The target is a DUF6782 domain-containing protein from an unclassified Synechococcus.

Target sequence: MSAAAGIALLTLIAQMESAGQTRVLLFDDCPAGLEGFYAPSRNRIGLCRNNHNSDAALTSTLLHEAMHRLQHCRQPELAAQLDVEQRVDALEEEARALQRWSDQDPNTAAAWMRQRLKEQCSDRPRKLSKASLE

Starting minibinder sequence: MSRKLRREIRRLLRRIIELYLKYKETKDLKEFIRDIRKEVEKISGDDLTYVSVHTANGKLLYKYFGDHIAEADEDPDLFIIIKFRGEVYILDLD

The two are predicted to dock like this:
Amino acid sequence: MSAAAGIALLTLIAQMESAGQTRVLLFDDCPAGLEGFYAPSRNRIGLCRNNHNSDAALTSTLLHEAMHRLQHCRQPELAAQLDVEQRVDALEEEARALQRWSDQDPNTAAAWMRQRLKEQCSDRPRKLSKASLE
Amino acid sequence: MSRKLRREIRRLLRRIIELYLKYKETKDLKEFIRDIRKEVEKISGDDLTYVSVHTANGKLLYKYFGDHIAEADEDPDLFIIIKFRGEVYILDLD
């Protein structure tokens, strides 16, 4: 893995954080089988570095969890349904579909996700943002 | 997962939330970690295979089968990761 590839991942992480109004945490000690998660209560994306062998694999996981952030922004009342125990299959399938797109064309999928996050997760002042966007 | 095992994990999660609320009052992180360890030890190691407690920045504070307690900011936000019978639970308590 090149140093340039590592820099690109950190840039993508920053883009997802800004566009999604969220924070990405990097873990080195996740249990086997856990690649990442989205924690709606604290609005955090977790990525499990210890369970990936490439920046491309981490990118795929990041976009999967960013879709859960997007889903949370679209319908904040769905936070409980993003919980692993109460996960709704349709929400997970949407994230997997994005992930399949990313596996074929990661740059286009990432750009699409960044734009959707910017559109759906804007933290504009409530009165101004709501009134001016209607 | 059987109904008995599902009740066991729900009981553990509820108990951890109670301990966290106590921790928010006492600010005693070491006591919180000790209490978590006691609850975890009540469950079969064949069923409960991973527990960790992290700060909001992802720093490891405690890991099952260890006495690891790193320095943490006063009153840190916590994530708790649990693997029970192959299923992962993330507690992102506020």

All structures and binding effects here are computed, not measured, and may be mistaken.

Could Y50P+F79I cost the binder some of its grip on the target?

Yes, the predicted grip loosens greatly, so the starting design remains the parent, the design on which edits are made. Binder Y50 originally hydrogen-bonds to the target's D29 backbone and rests against C30 and P31, while binder F79 contacts target L25, A39, R42 and R44. The edited design cannot be placed reliably. Proline may disrupt its strand and isoleucine may cover less surface, but neither effect is isolated.

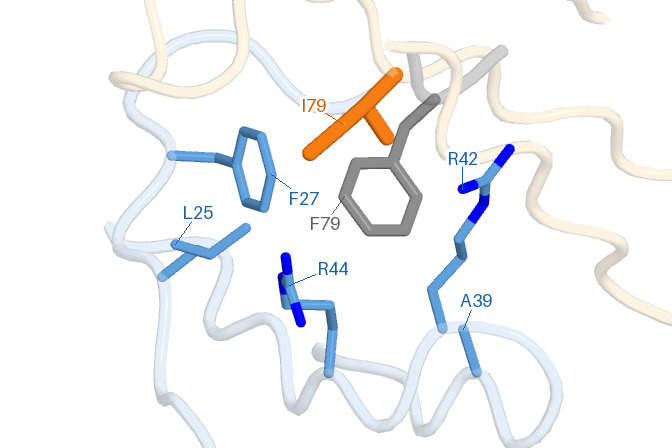
F79I is shown with the old side chain gray, the new one orange, and target L25, F27, A39, R42 and R44 blue. Only one of the repeated predictions is pictured each time, with dashes for its possible hydrogen bonds; the text goes by what most predictions agree on, which may be fewer bonds.

If V88I+D94G were made, would you call the result a stronger or weaker binder?

Stronger, by prediction, and this design becomes the parent. The larger I88 keeps valine's hydrophobic contact with target L34. G94 gives up a salt bridge to target R42, but binder D92 forms one instead, and binder I90 now also reaches L34. Either edit could be responsible.

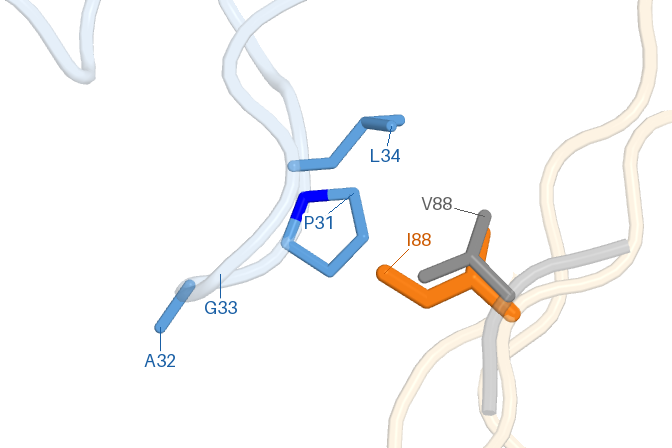
V88I is shown beside target P31, A32, G33 and L34.

Is Y50N a gain-of-affinity edit?

Yes, predicted affinity improves, and Y50N joins the parent. Asparagine keeps the contact with target P31 but releases C30 and the D29 backbone. The binder shifts, and its D77 and D92 form salt bridges with target R44. The smaller side chain may permit a seating that pairs these charges better.

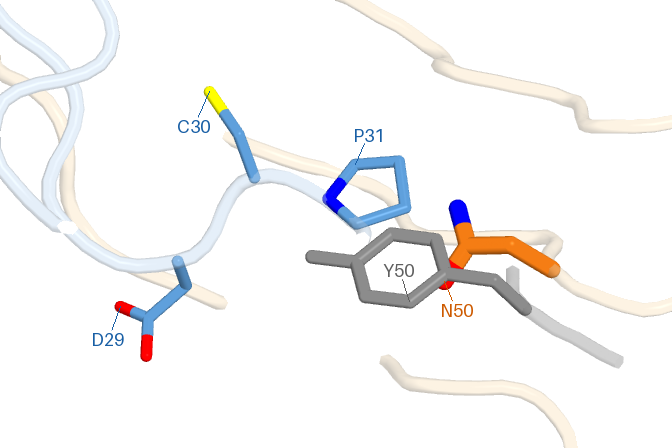
Y50N is shown beside target D29, C30 and P31.

How does predicted affinity change with T55S+G58A?

It falls steeply, and the parent stays. Binder T55 only grazes target F27, and binder G58, in a loop, skims target L26 through D29. No dependable complex emerges after the edits, and such light contacts do not explain the loss.

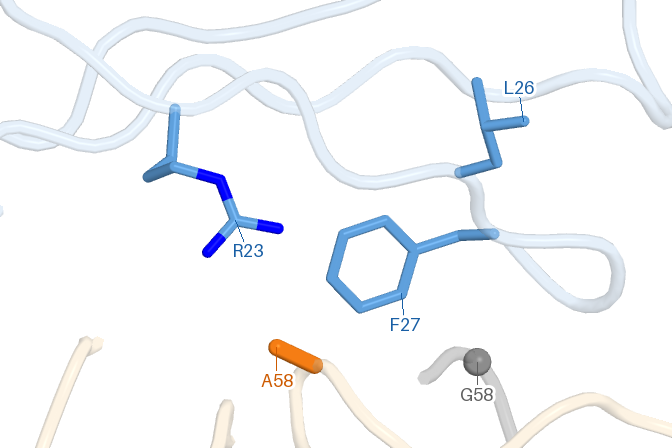
G58A is overlaid on the parent's pose near target R23, L26 and F27.

Could A56P loosen the binder's hold?

Yes, the modelled hold loosens greatly. This loop residue brushes target L25 and R44 as alanine, and only L25 as proline. Binder D77 and D92 switch their salt bridges from target R44 to R42, and D92 loses its backbone hydrogen bond to R42. Proline's rigidity may disturb the arrangement around R44.

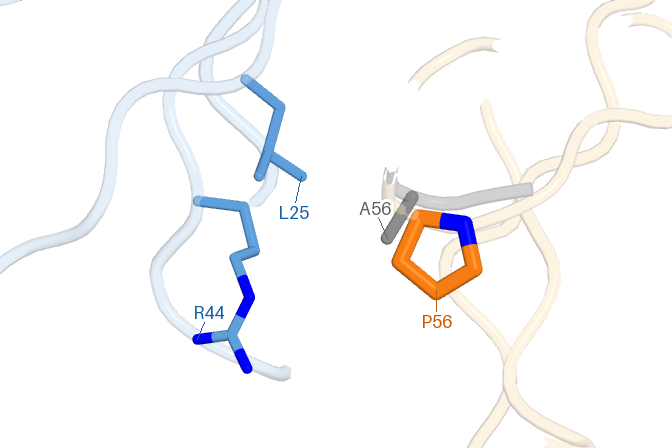
A56P is shown beside target L25 and R44.

Would G58A alone make a stronger or weaker binder?

A much weaker one is predicted. Glycine's glancing contact with target L26 through D29 gives way to a design with no reliable placement. The loop may need a backbone shape that favors glycine, or lack room for even a methyl group.

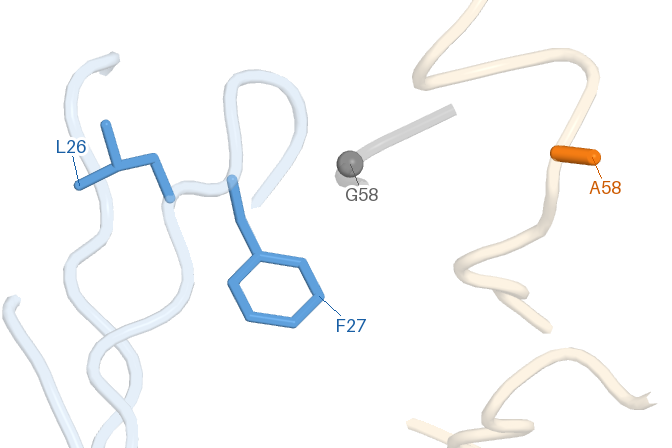
G58A is overlaid on the parent's pose near target L26 and F27.

Is I36V+G58A a gain-of-affinity pair?

No, it sharply reduces predicted affinity and leaves the binding arrangement uncertain. Binder I36, in the second helix, has no lasting target contact. Shortening it does not rescue G58A, which could account for the loss alone.

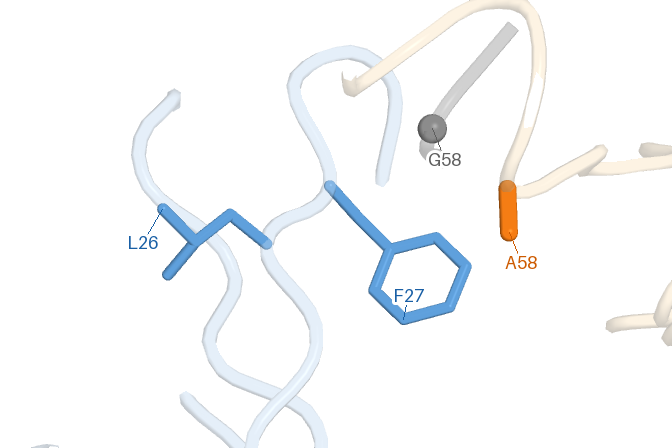
G58A from this pair is overlaid on the parent's pose near target L26 and F27.

What happens to predicted affinity with H54W?

It drops a long way. Binder H54, on the first strand, lies against target F27 and D29. Tryptophan yields no trustworthy complex, so crowding by its larger ring system is only a plausible explanation.

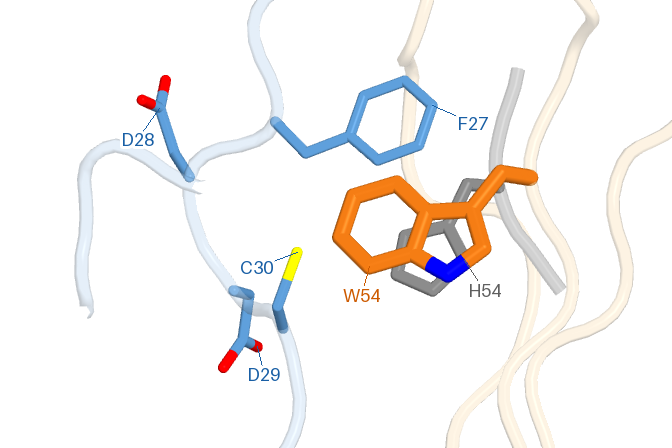
H54W is shown beside target F27, D28, D29 and C30.

Could G58D+I81V cost the binder some grip?

Yes, a great deal in the prediction, with no clear bound position. Aspartate replaces the sensitive loop glycine and brings negative charge near target D28 and D29. Valine shortens a third-strand side chain that rests on target P31 and L34. Their separate costs are unknown.

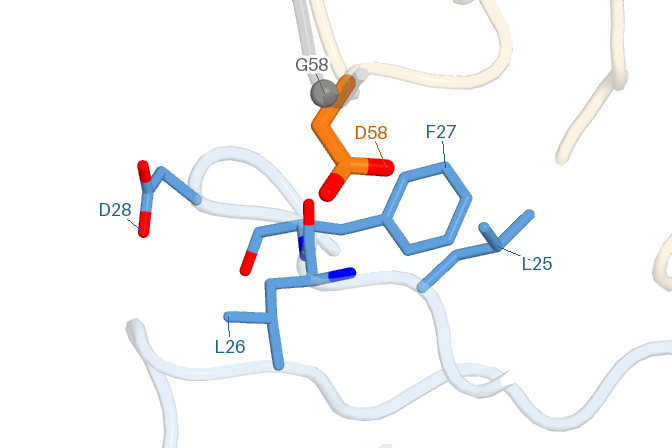
G58D is overlaid on the parent's pose near target L25, L26, F27 and D28.

With T55V+I81F, would you expect a stronger or weaker binder?

Far weaker, as modelled. F81 adds target F37 to isoleucine's contacts with P31 and L34, while binder residue 55 grazes target D29 instead of F27. The binder shifts, separating its N50, H54 and L60 from target P31, F27 and D29, respectively. The new contacts apparently fail to compensate.

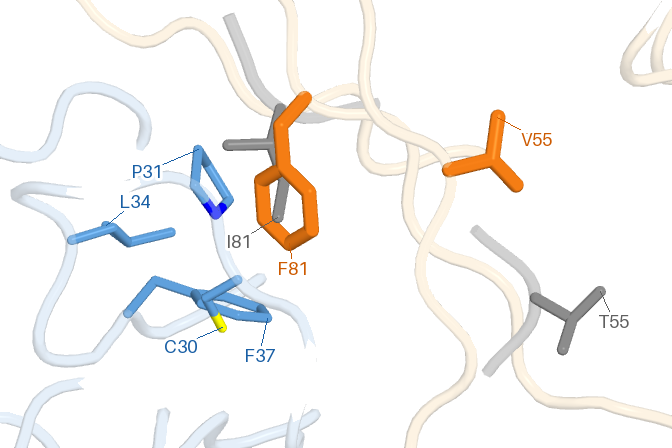
T55V+I81F is shown with target C30, P31, L34 and F37.

Does N50Y+D92N bring a gain in affinity?

No, computed affinity is greatly reduced. Tyrosine regains target D29 and C30 as the binder moves. Neutral N92 still touches target A39 and R42 and removes a like-charge pairing with D83, but loses the R44 salt bridge and the backbone hydrogen bond to R42. Both reversing Y50N and removing the charge may contribute.

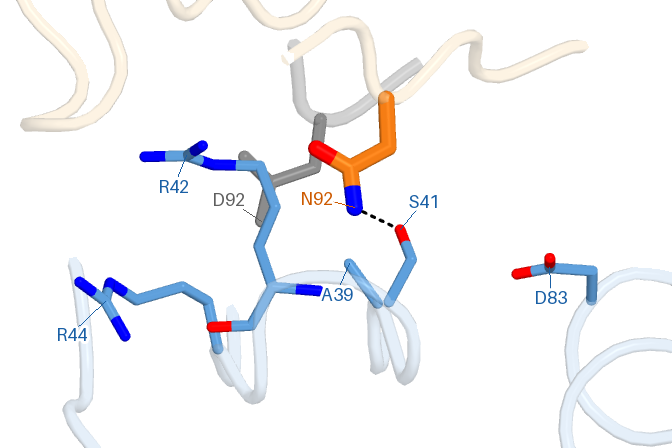
D92N is shown beside target A39, S41, R42, R44 and D83.

How does predicted affinity respond to I90V?

It holds about steady, and the parent keeps I90. Valine preserves this fourth-strand position's contact with target F37, although the backbone hydrogen bond with target D83 disappears. A slightly smaller branched hydrophobic side chain seems sufficient.

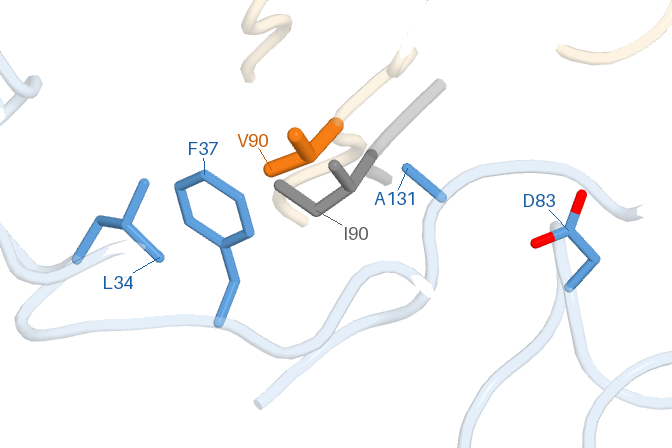
I90V is shown beside target L34, F37, D83 and A131.

Could I90Q weaken the binder's grip?

Yes, the predicted grip slackens severely, and no convincing complex remains. Isoleucine offers target F37 a nonpolar surface, and glutamine's flexible, polar side chain is probably a poor replacement against that aromatic ring.

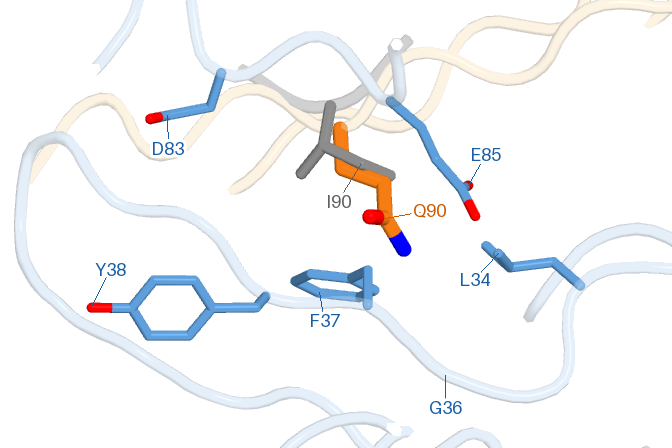
I90Q is overlaid on the parent's pose near target L34, G36, F37, Y38, D83 and E85.

If I81R were made, would binding be stronger or weaker?

Much weaker, by prediction, with the binder's placement unresolved. Binder I81 sits against the nonpolar target residues P31 and L34, where a long, charged arginine probably fits poorly and is costly to shield from water.

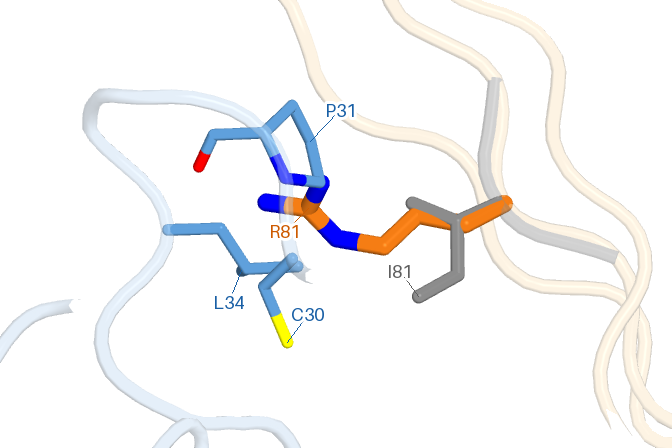
I81R is overlaid on the parent's pose near target C30, P31 and L34.

Is I81F by itself a gain-of-affinity edit?

No, it reduces predicted affinity. The ring keeps target P31 and L34 and adds F27, C30 and F37. However, the binder shifts, and its D77 and D92 lose their salt bridges to target R44. Extra local packing seems to come at the expense of charge pairing elsewhere.

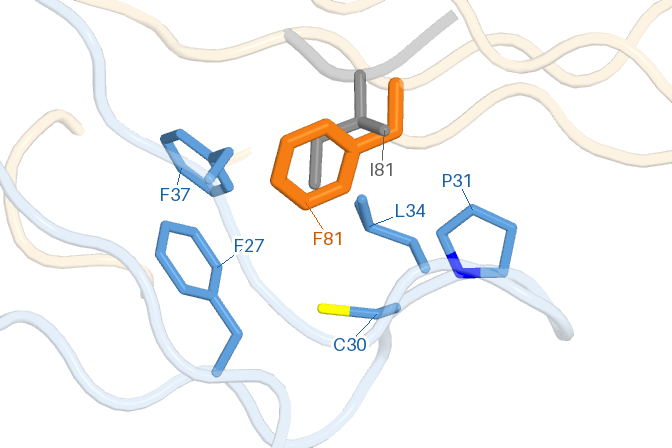
I81F is shown beside target F27, C30, P31, L34 and F37.

What change in predicted affinity follows F79H+K83W?

It falls heavily, and the bound structure is uncertain. In the parent, F79 nestles among target L25, F27, F37 and R44, and binder K83 hydrogen-bonds to the target's A32 backbone. Histidine is more polar than phenylalanine, and tryptophan lacks lysine's flexible amine, so either edit could hurt.

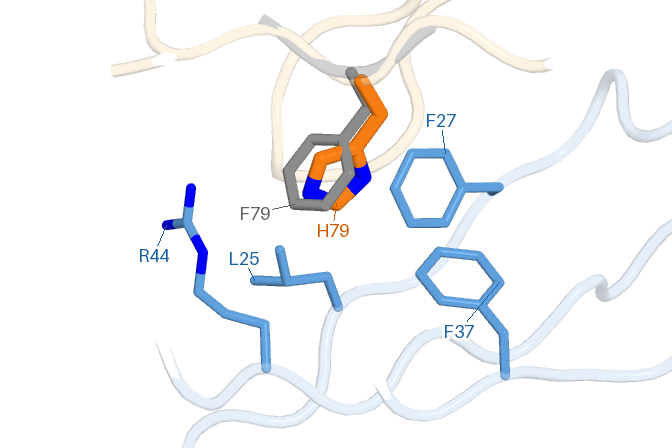
F79H is overlaid on the parent's pose near target L25, F27, F37 and R44.

Could I17V cost the binder some of its hold?

Yes, the modelled hold is far looser. Binder I17, in the first helix, reaches target L82, whereas valine makes no consistent contact. The binder resettles, and its D77 loses target R44. The missing methyl group may help seat the binder or support its fold.

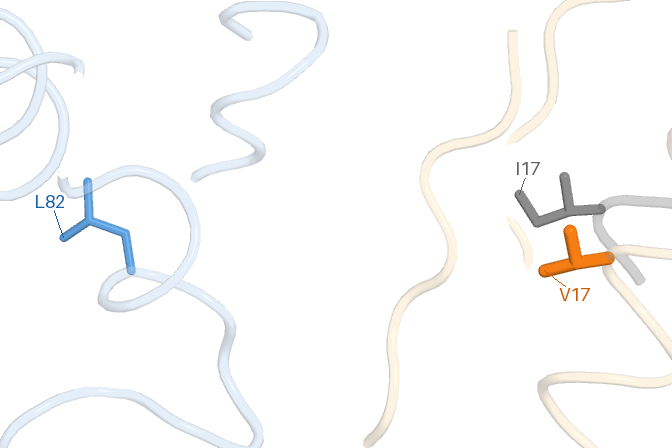
I17V is shown beside target L82.

Would F79I alone give a stronger or weaker binder?

A far weaker one is expected. Of phenylalanine's target partners L25, F27, F37 and R44, isoleucine retains only F27, and binder D77 trades target R44 for R42. Hydrophobicity alone seems insufficient without the ring's breadth.

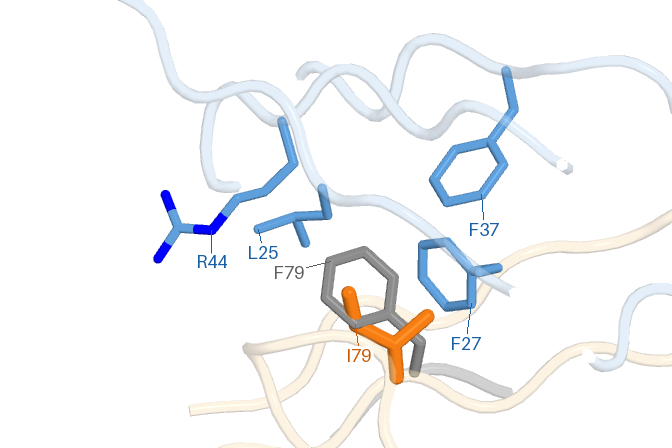
F79I is shown beside target L25, F27, F37 and R44.

Does H54N+I90A improve affinity?

No, predicted affinity declines sharply, and the design finds no reliable seat. The edits shrink the side chains that meet target F27 and D29 (binder H54) and target F37 (binder I90). Lost packing is plausible, but cannot be assigned to either edit.

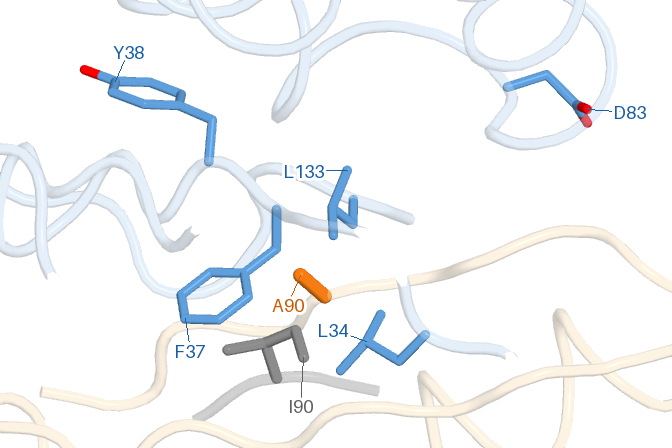
I90A is shown beside target L34, F37, Y38, D83 and L133.

The best design carries Y50N+V88I+D94G. It is predicted to bind far better than the start, with a confidently modelled interface.

Final sequence: MSRKLRREIRRLLRRIIELYLKYKETKDLKEFIRDIRKEVEKISGDDLTNVSVHTANGKLLYKYFGDHIAEADEDPDLFIIIKFRGEIYILDLG

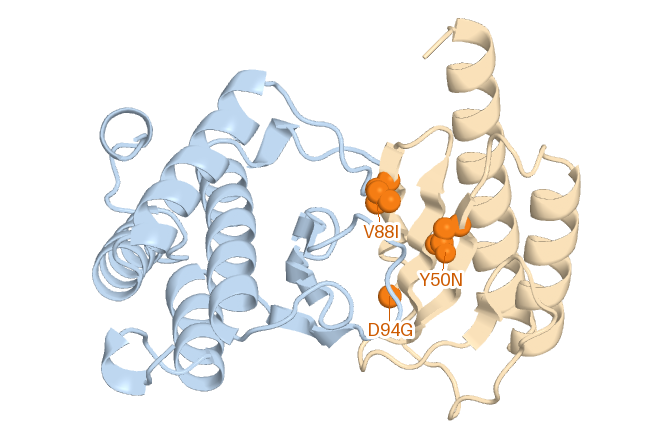
The final complex is shown with the target pale blue, the binder pale orange, and side chains that differ from the start as orange spheres.

The predictions favor a binder that covers the target's nonpolar L25, F27, P31, L34 and F37 with closely sized side chains: phenylalanine at 79, isoleucine at 81, and isoleucine or valine at 90. Around these, they favor binder H54 against target F27 and D29, binder I17 against target L82, and glycine at loop position 58. Asparagine is preferred to tyrosine at 50, in a seating that pairs the binder's acidic D77 and D92 with target R44. Binder I88 and G94 are supported only as a pair.

The predictions disfavor proline at 56, alanine at 58, tryptophan at 54, arginine or phenylalanine at 81, glutamine at 90, and smaller side chains at 17 or 79. Added contacts appear to be a poor trade when they pull the binder's acidic residues away from target R44.